Scientist: The target is a rosid late embryogenesis abundant protein with an LEA-2 domain, and the binder is a 91-residue miniprotein.

Target sequence: MKIKSPKFRVRSASFSDFEVGNGTSPSFNLDMDVKFGVKNTNFGHFNYEDGIVEFEYRGTRIGQVNVYEARARARSTRKVADSLELTSNGLSANSQSQLASDISSGIIPITSASKLDGKIHLMKVIKKKKFAHMNCTMEIVLATQSVQNIVCK

Starting design: DPNFSKAKLLSLLMEMMRMMAVMRYVIARKAANGGKADDDDDFFGYDADDAPAPGVRYVDDDPETLEDLYSNLRFSMAMFYYYLRKYLASQ

The two are predicted to dock like this:
């Protein structure tokens, strides 16, 4: 019997508010709309608990969003839409220096990470503890106020 | 047995039928593709909107192999036969 870990990924992201400062103290404050997917390739459903998706800029957390417990059906992807704020307010001086460079280049790289704890229920008698991990990279494009190059691994 | 019902047996049968449908799809794609299977194309049950949007790439998908599908089907068949026998004996 082969039971596989479900996959947790970013499917799309866009902005409803887009504020980026490039003065002596470079900064951003963004409202991001994101769609996640929990892909379950098993032949039984995946019940997962509440989780948190954290977004980081060069190792510093810039925002997070809660994901509520739910079920990803057998052989399906459960889609979850959410919104969160991304802010540079917590960046160190070193990270702010890197942010100035990224703003000048027109691209701000960010990452998302998460882990959903759950169980696969198969054949009415099998319950298997499994985790759905997220590790995605993506790029904020200042000129178009958009996200590009979403890669989840 | 209080854990058995017609609904449970039908659910088990549906899971097995889904496994066989995916195996049929994998075999047909493998024959057409010169012995290679495409992992994303092997996920039976997705609709067209489940494909990643342009500029989105997932590199963490697991391959669907006939060995894994066969292993799961063998186990499921054994479970189904066991519970079917118990159900018929309870009638």
């Amino acid at each position: 019997m082969k039971i596989k870990s479900p996959k947790f990924r970013v499917r799309s992201a866009s902005f409803s508010d887009f504020e980026v400062g490039n003065g002596t103290s470079p900064s951003f404050n963004l409202d991001m709309d994101v769609k996640f997917g929990v892909k379950n390739t098993n032949f039984g459903h995946f019940n997962y608990e509440d989780g948190i998706v954290e977004f980081e800029y060069r190792g510093t957390r810039i925002g997070q969003v809660n994901v509520y417990e739910a079920r990803a059906r057998a052989r399906s992807t459960r889609k979850v839409a959410d919104s969160l704020e991304l802010t540079s307010n917590g960046l160190s001086a070193n990270s702010q220096s890197q942010l100035a460079s990224d703003i000048s280049s027109g691209i701000i790289p960010i990452t998302s990470a998460s882990k959903l704890d759950g169980k696969i229920h198969l054949m009415k008698v099998i319950k298997k503890k499994k985790f759905a991990h997220m590790n995605c990279t993506m790029e904020i494009v200042l000129a178009t106020q958009s996200v590009q190059n979403i890669v989840c691994k | 047995d209080p854990n058995f019902s017609k609904a449970k047996l039908l659910s088990l049968l549906m899971e097995m039928m889904r496994m066989m449908a995916v195996m049929r799809y994998v075999i047909a794609r493998k024959a057409a593709n010169g012995g290679k299977a495409d992992d994303d194309d092997d996920f039976f049950g997705y609709d067209a909107d489940d494909a990643p949007a342009p500029g989105v790439r997932y590199v963490d998908d697991d391959p669907e192999t006939l060995e894994d599908l066969y292993s799961n089907l063998r186990f499921s068949m054994a479970m189904f036969y066991y519970y079917l026998r118990k159900y018929l004996a309870s009638q």

How does it sit?

Colleague: All structures and outcomes here are computed, not measured. Two binder helices rest against the target's Phe43 and its stretch from Met123 to Ile126. A short binder strand pairs with the target's Ile150 to Cys152, and the acidic loop after it meets target lysines and arginines.

Scientist: Does F44L bring about stronger binding than the starting design has?

Colleague: Yes, stronger binding is predicted. Binder Phe44, in a loop, only grazes target Arg75, and leucine has no lasting contact, so the contacts don't explain the gain. This becomes the working design.

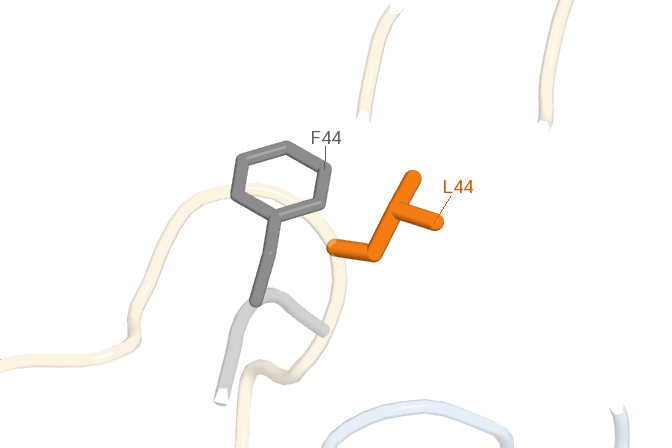
F44L, with the old side chain gray and the new orange; target residues, blue in close-ups, are too distant to appear here. Throughout, dashed lines are the polar contacts of just the one model drawn; the description keeps to bonds found in a majority of the models.

Scientist: Do D41Y, G45Q and D49Q improve recognition of the target?

Colleague: No, predicted recognition worsens. In the binder's loop, position 41 stays free, Gln45 loses glycine's slight touch on target Arg75 and Ser76, and Gln49 brushes target Lys79. Such faint contacts single out no culprit.

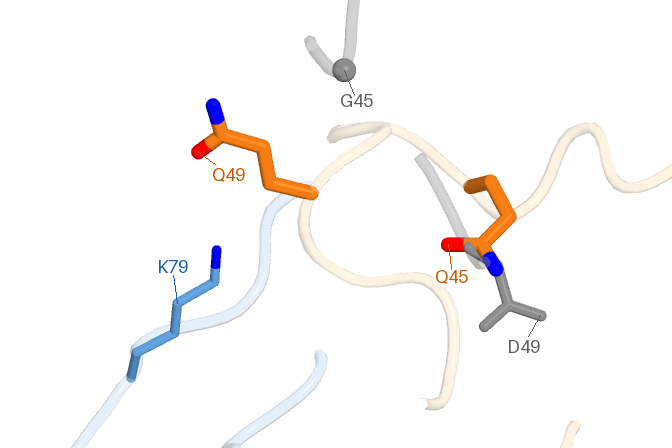
D49Q and G45Q, with target Lys79.

Scientist: With D49E, Y58K and L69I, would you call the binder stronger or weaker?

Colleague: Much weaker, by prediction. Binder Tyr58 lies against target Arg9 and Cys152 and hydrogen-bonds to the backbone of target Val10. Lysine keeps only the Arg9 contact and brings positive charge near target Arg9 and Arg11, a plausible cost, though not isolated here. Binder Glu49 grazes target Thr77, and Ile69 still meets target Phe43.

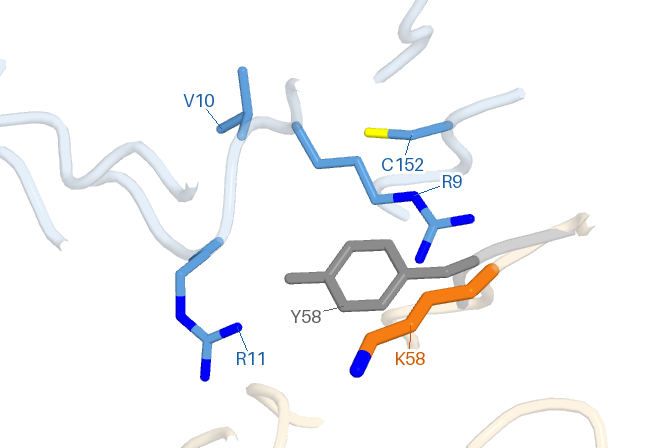
Y58K, with target Arg9, Val10, Arg11 and Cys152.

Scientist: Suppose V22R, D49N and Y58R were present. Would this be a poorer binder?

Colleague: Yes, it is expected to be far poorer. No reliable pose emerges, so the new contacts are unknown. The arginines replace binder Val22, on target Phe43, and binder Tyr58, and may be repelled by this basic surface.

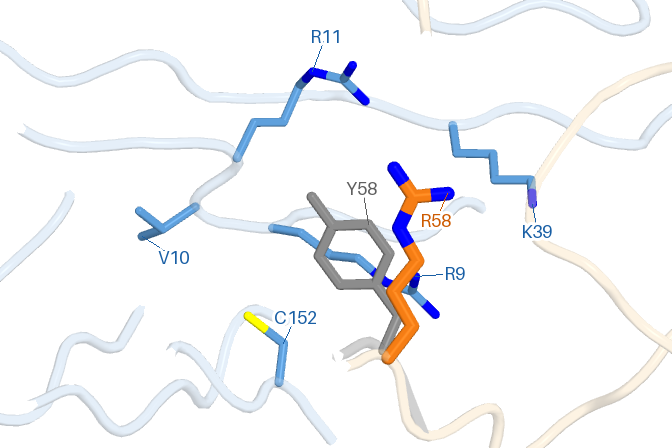
Y58R, with target Arg9, Val10, Arg11, Lys39 and Cys152.

Scientist: Does binding rise after M16A?

Colleague: No, predicted binding falls. Met16, on the binder's first helix, rests against target Met123. Alanine loses that nonpolar contact, probably because it is too short.

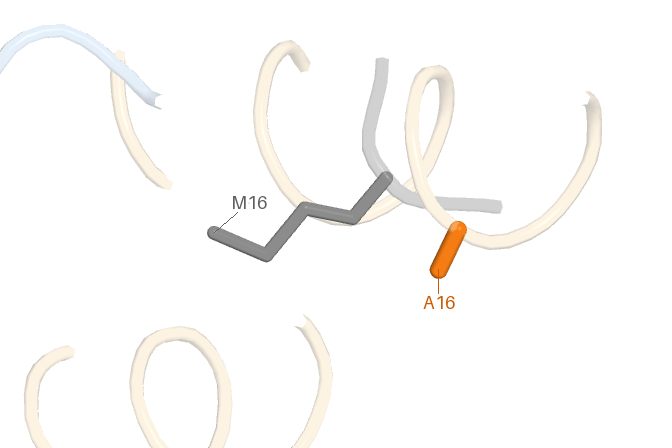
M16A, with no target residue near enough to draw.

Scientist: Would ordering Y58F, L69E and N72Y give me a better binder?

Colleague: No, a far worse one is predicted. Binder Phe58 keeps tyrosine's packing but lacks the hydroxyl that bonds to target Val10. On the binder's second helix, Glu69 trades target Phe43 for a salt bridge to target Arg75, while Tyr72 touches more of the target but loses asparagine's bond to the backbone of target Lys2. Any of these losses could contribute.

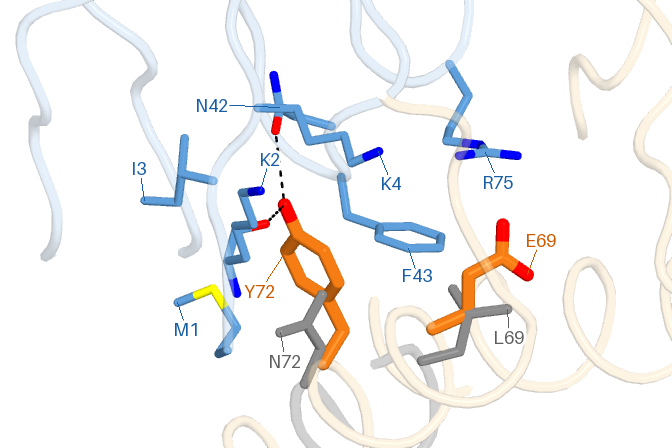
N72Y and L69E, with target residues including Met1, Lys2, Asn42, Phe43 and Arg75.

Scientist: Do M16V, V56G and D61L bring stronger binding than the working design has?

Colleague: No, modelled binding weakens greatly, and the binder cannot be placed with confidence. The original side chains meet target Met123, Ile150, and Arg9 with Lys39, respectively. Lost packing, a floppier strand and lost charge are all possible causes.

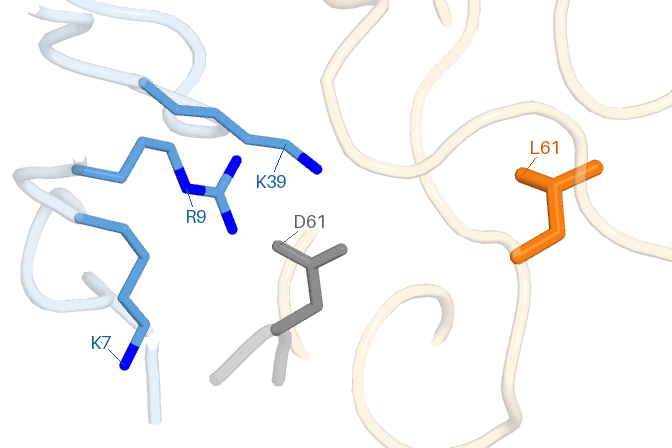
D61L laid onto the earlier pose, with target Lys7, Arg9 and Lys39.

Scientist: Does D61Q alone confer better recognition?

Colleague: No, computed recognition worsens. Asp61, in the binder's acidic loop, forms salt bridges with target Arg9 and Lys39, whereas neutral glutamine merely brushes target Lys153. The negative charge seems to matter here.

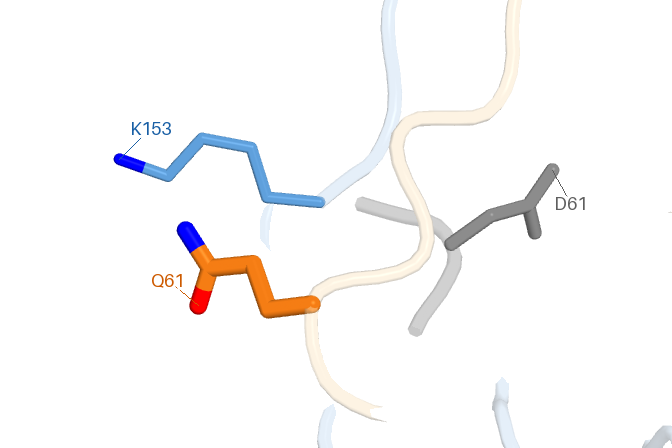
D61Q, with target Lys153.

Scientist: If M23W were made, would the binder be stronger or weaker?

Colleague: Far weaker, in the prediction. Met23, on the binder's first helix, lies against target Phe43, and tryptophan holds no steady contact. The rigid ring presumably cannot fit where flexible methionine does.

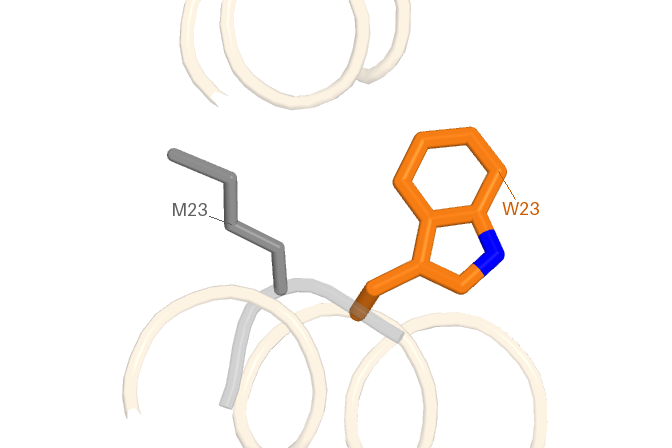
M23W, with no target residue near enough to draw.

Scientist: Suppose A53Y were present. Would binding be poorer?

Colleague: No, it is predicted to be about as good. Ala53, in a binder loop, hardly reaches target Arg11, and tyrosine finds no partner, so little seems at stake. The working design keeps alanine.

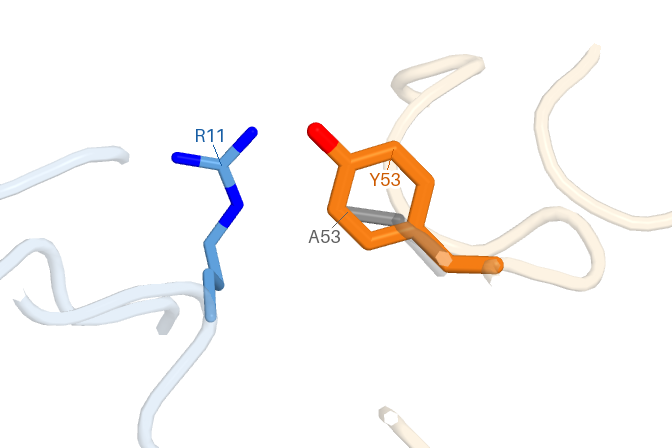
A53Y, with target Arg11.

Scientist: Tell me whether binding rises after V56I.

Colleague: No, predicted binding stays flat. On the binder's strand, either residue packs against target Ile150. Both are beta-branched and suit a strand, which may explain the tie. Valine stays.

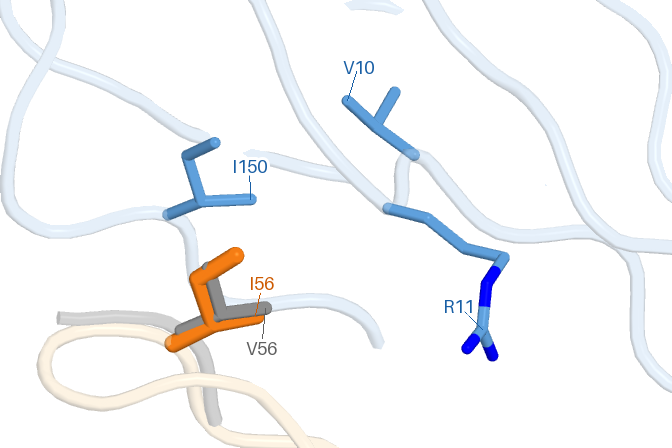
V56I, with target Val10, Arg11 and Ile150.

Scientist: Would ordering V22L give me a better binder than I have now?

Colleague: No, an equivalent one is expected. On the binder's first helix, leucine keeps valine's contact with target Phe43 and also reaches target Arg75, to no evident benefit. The working design still carries only F44L.

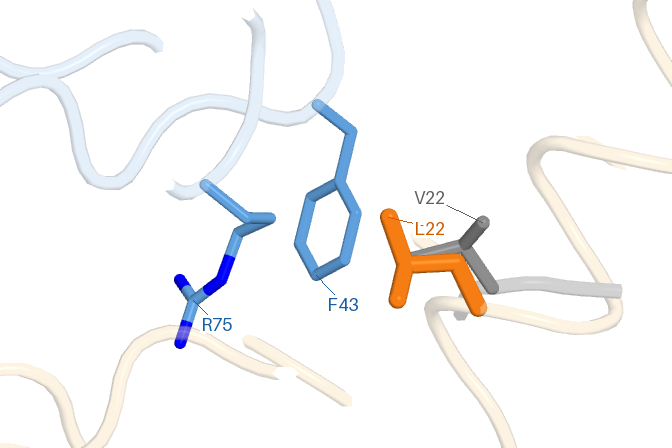
V22L, with target Phe43 and Arg75.

Scientist: Do F4V, Y58D and E64D bring about stronger binding?

Colleague: No, predicted binding weakens sharply, and the pose shifts. Binder Val4 loses phenylalanine's contact with target Val125. Binder Asp58 gains a salt bridge to target Arg9 but lets go of target Val10 and Cys152. Binder Asp64 keeps glutamate's bridge to target Arg75 and adds target Lys4. In this round, extra charge pairing apparently cannot make up for the losses.

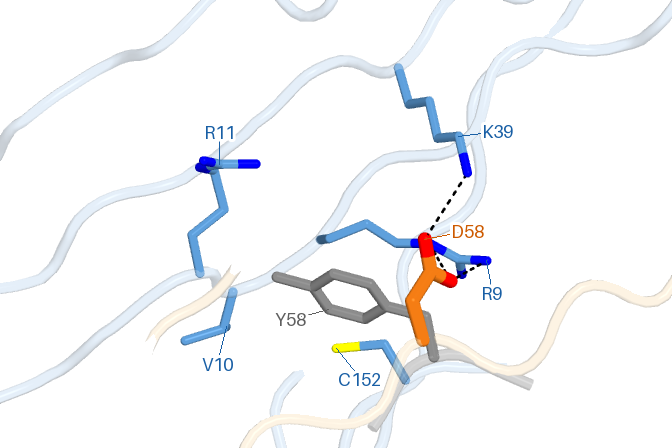
Y58D, with target Arg9, Val10, Arg11, Lys39 and Cys152.

Scientist: Does E64A improve recognition?

Colleague: No, modelled recognition is far worse. Glu64, in the binder's acidic loop, pairs with target Arg75, while alanine only grazes target Lys4. The likely cost is a salt bridge removed with almost nothing in its place.

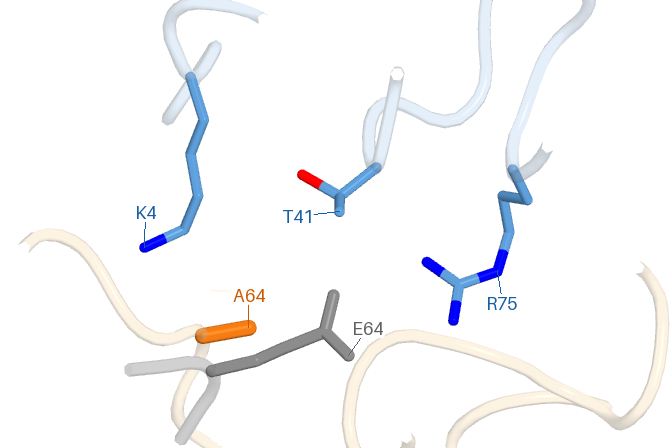
E64A, with target Lys4, Thr41 and Arg75.

Scientist: With L12V, E64W and F75M, would you call the result stronger or weaker?

Colleague: Stronger, as predicted binding goes. Binder Trp64 gives up the bridge to target Arg75, but lies against target Lys2, Lys4 and Phe43 and hydrogen-bonds to the backbone of target Thr41. On the binder's helices, Val12 keeps target Val125 but loses Lys124, and Met75 keeps target Met1 but loses Met123 and Ile126. Tryptophan's broad packing may outweigh these losses, though no substitution is isolated. All three join the working design.

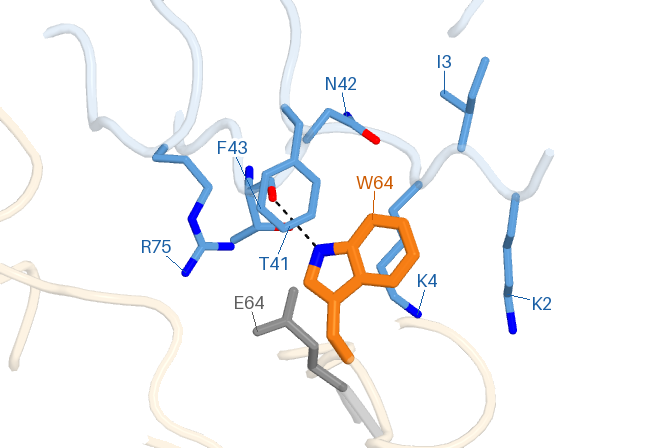
E64W, with target residues including Lys2, Lys4, Thr41, Phe43 and Arg75.

Scientist: Suppose V22D were added. Would this become a poorer binder?

Colleague: No, it is computed to be about as good. Binder Asp22 touches target Phe43 as valine does. Perhaps this position is exposed enough to tolerate an acid beside a basic surface. Valine stays.

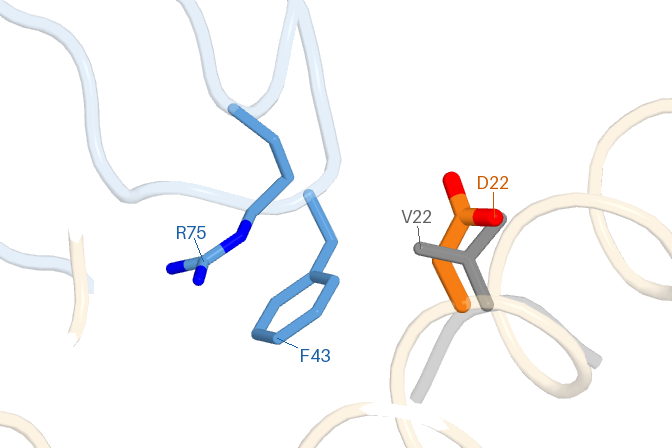
V22D, with target Phe43 and Arg75.

Scientist: Which design is best overall?

Colleague: The one with L12V, F44L, E64W and F75M. It is predicted to bind far better than the start, with a confidently modelled interface.

Final design: DPNFSKAKLLSVLMEMMRMMAVMRYVIARKAANGGKADDDDDFLGYDADDAPAPGVRYVDDDPWTLEDLYSNLRMSMAMFYYYLRKYLASQ

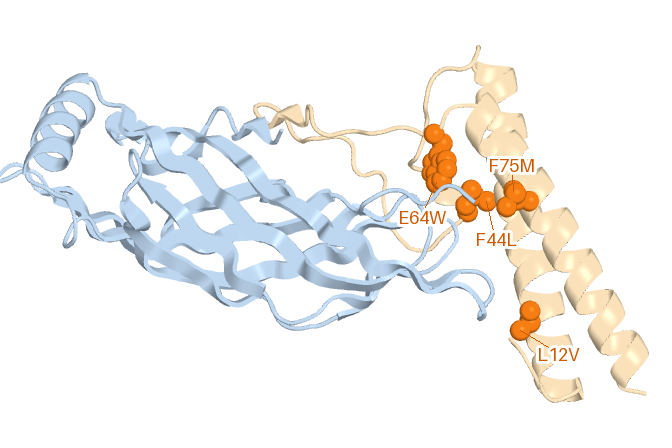
The final complex, target pale blue and binder pale orange, with side chains that differ from the start as orange spheres.

Scientist: What does this target want from a binder?

Colleague: The predictions favor a strand paired with the target's Ile150 to Cys152, with valine or isoleucine at binder position 56 and tyrosine at 58, offering both a ring and a hydroxyl. Every replacement of Tyr58 fares far worse, though always alongside other substitutions.

They also favor an acid at binder position 61, facing target Arg9 and Lys39, and methionines at binder positions 16 and 23, against target Met123 and Phe43. Binder position 64 seems to need a side chain that engages the target, whether glutamate by charge or tryptophan by packing. Leucine is preferred to phenylalanine at binder position 44, for unclear reasons, while 22 and 53 tolerate some change.

In the binder, the predictions argue against alanine at 16 or 64, tryptophan at 23, neutralizing Asp61 and, more tentatively, placing positive charge near the target's arginines.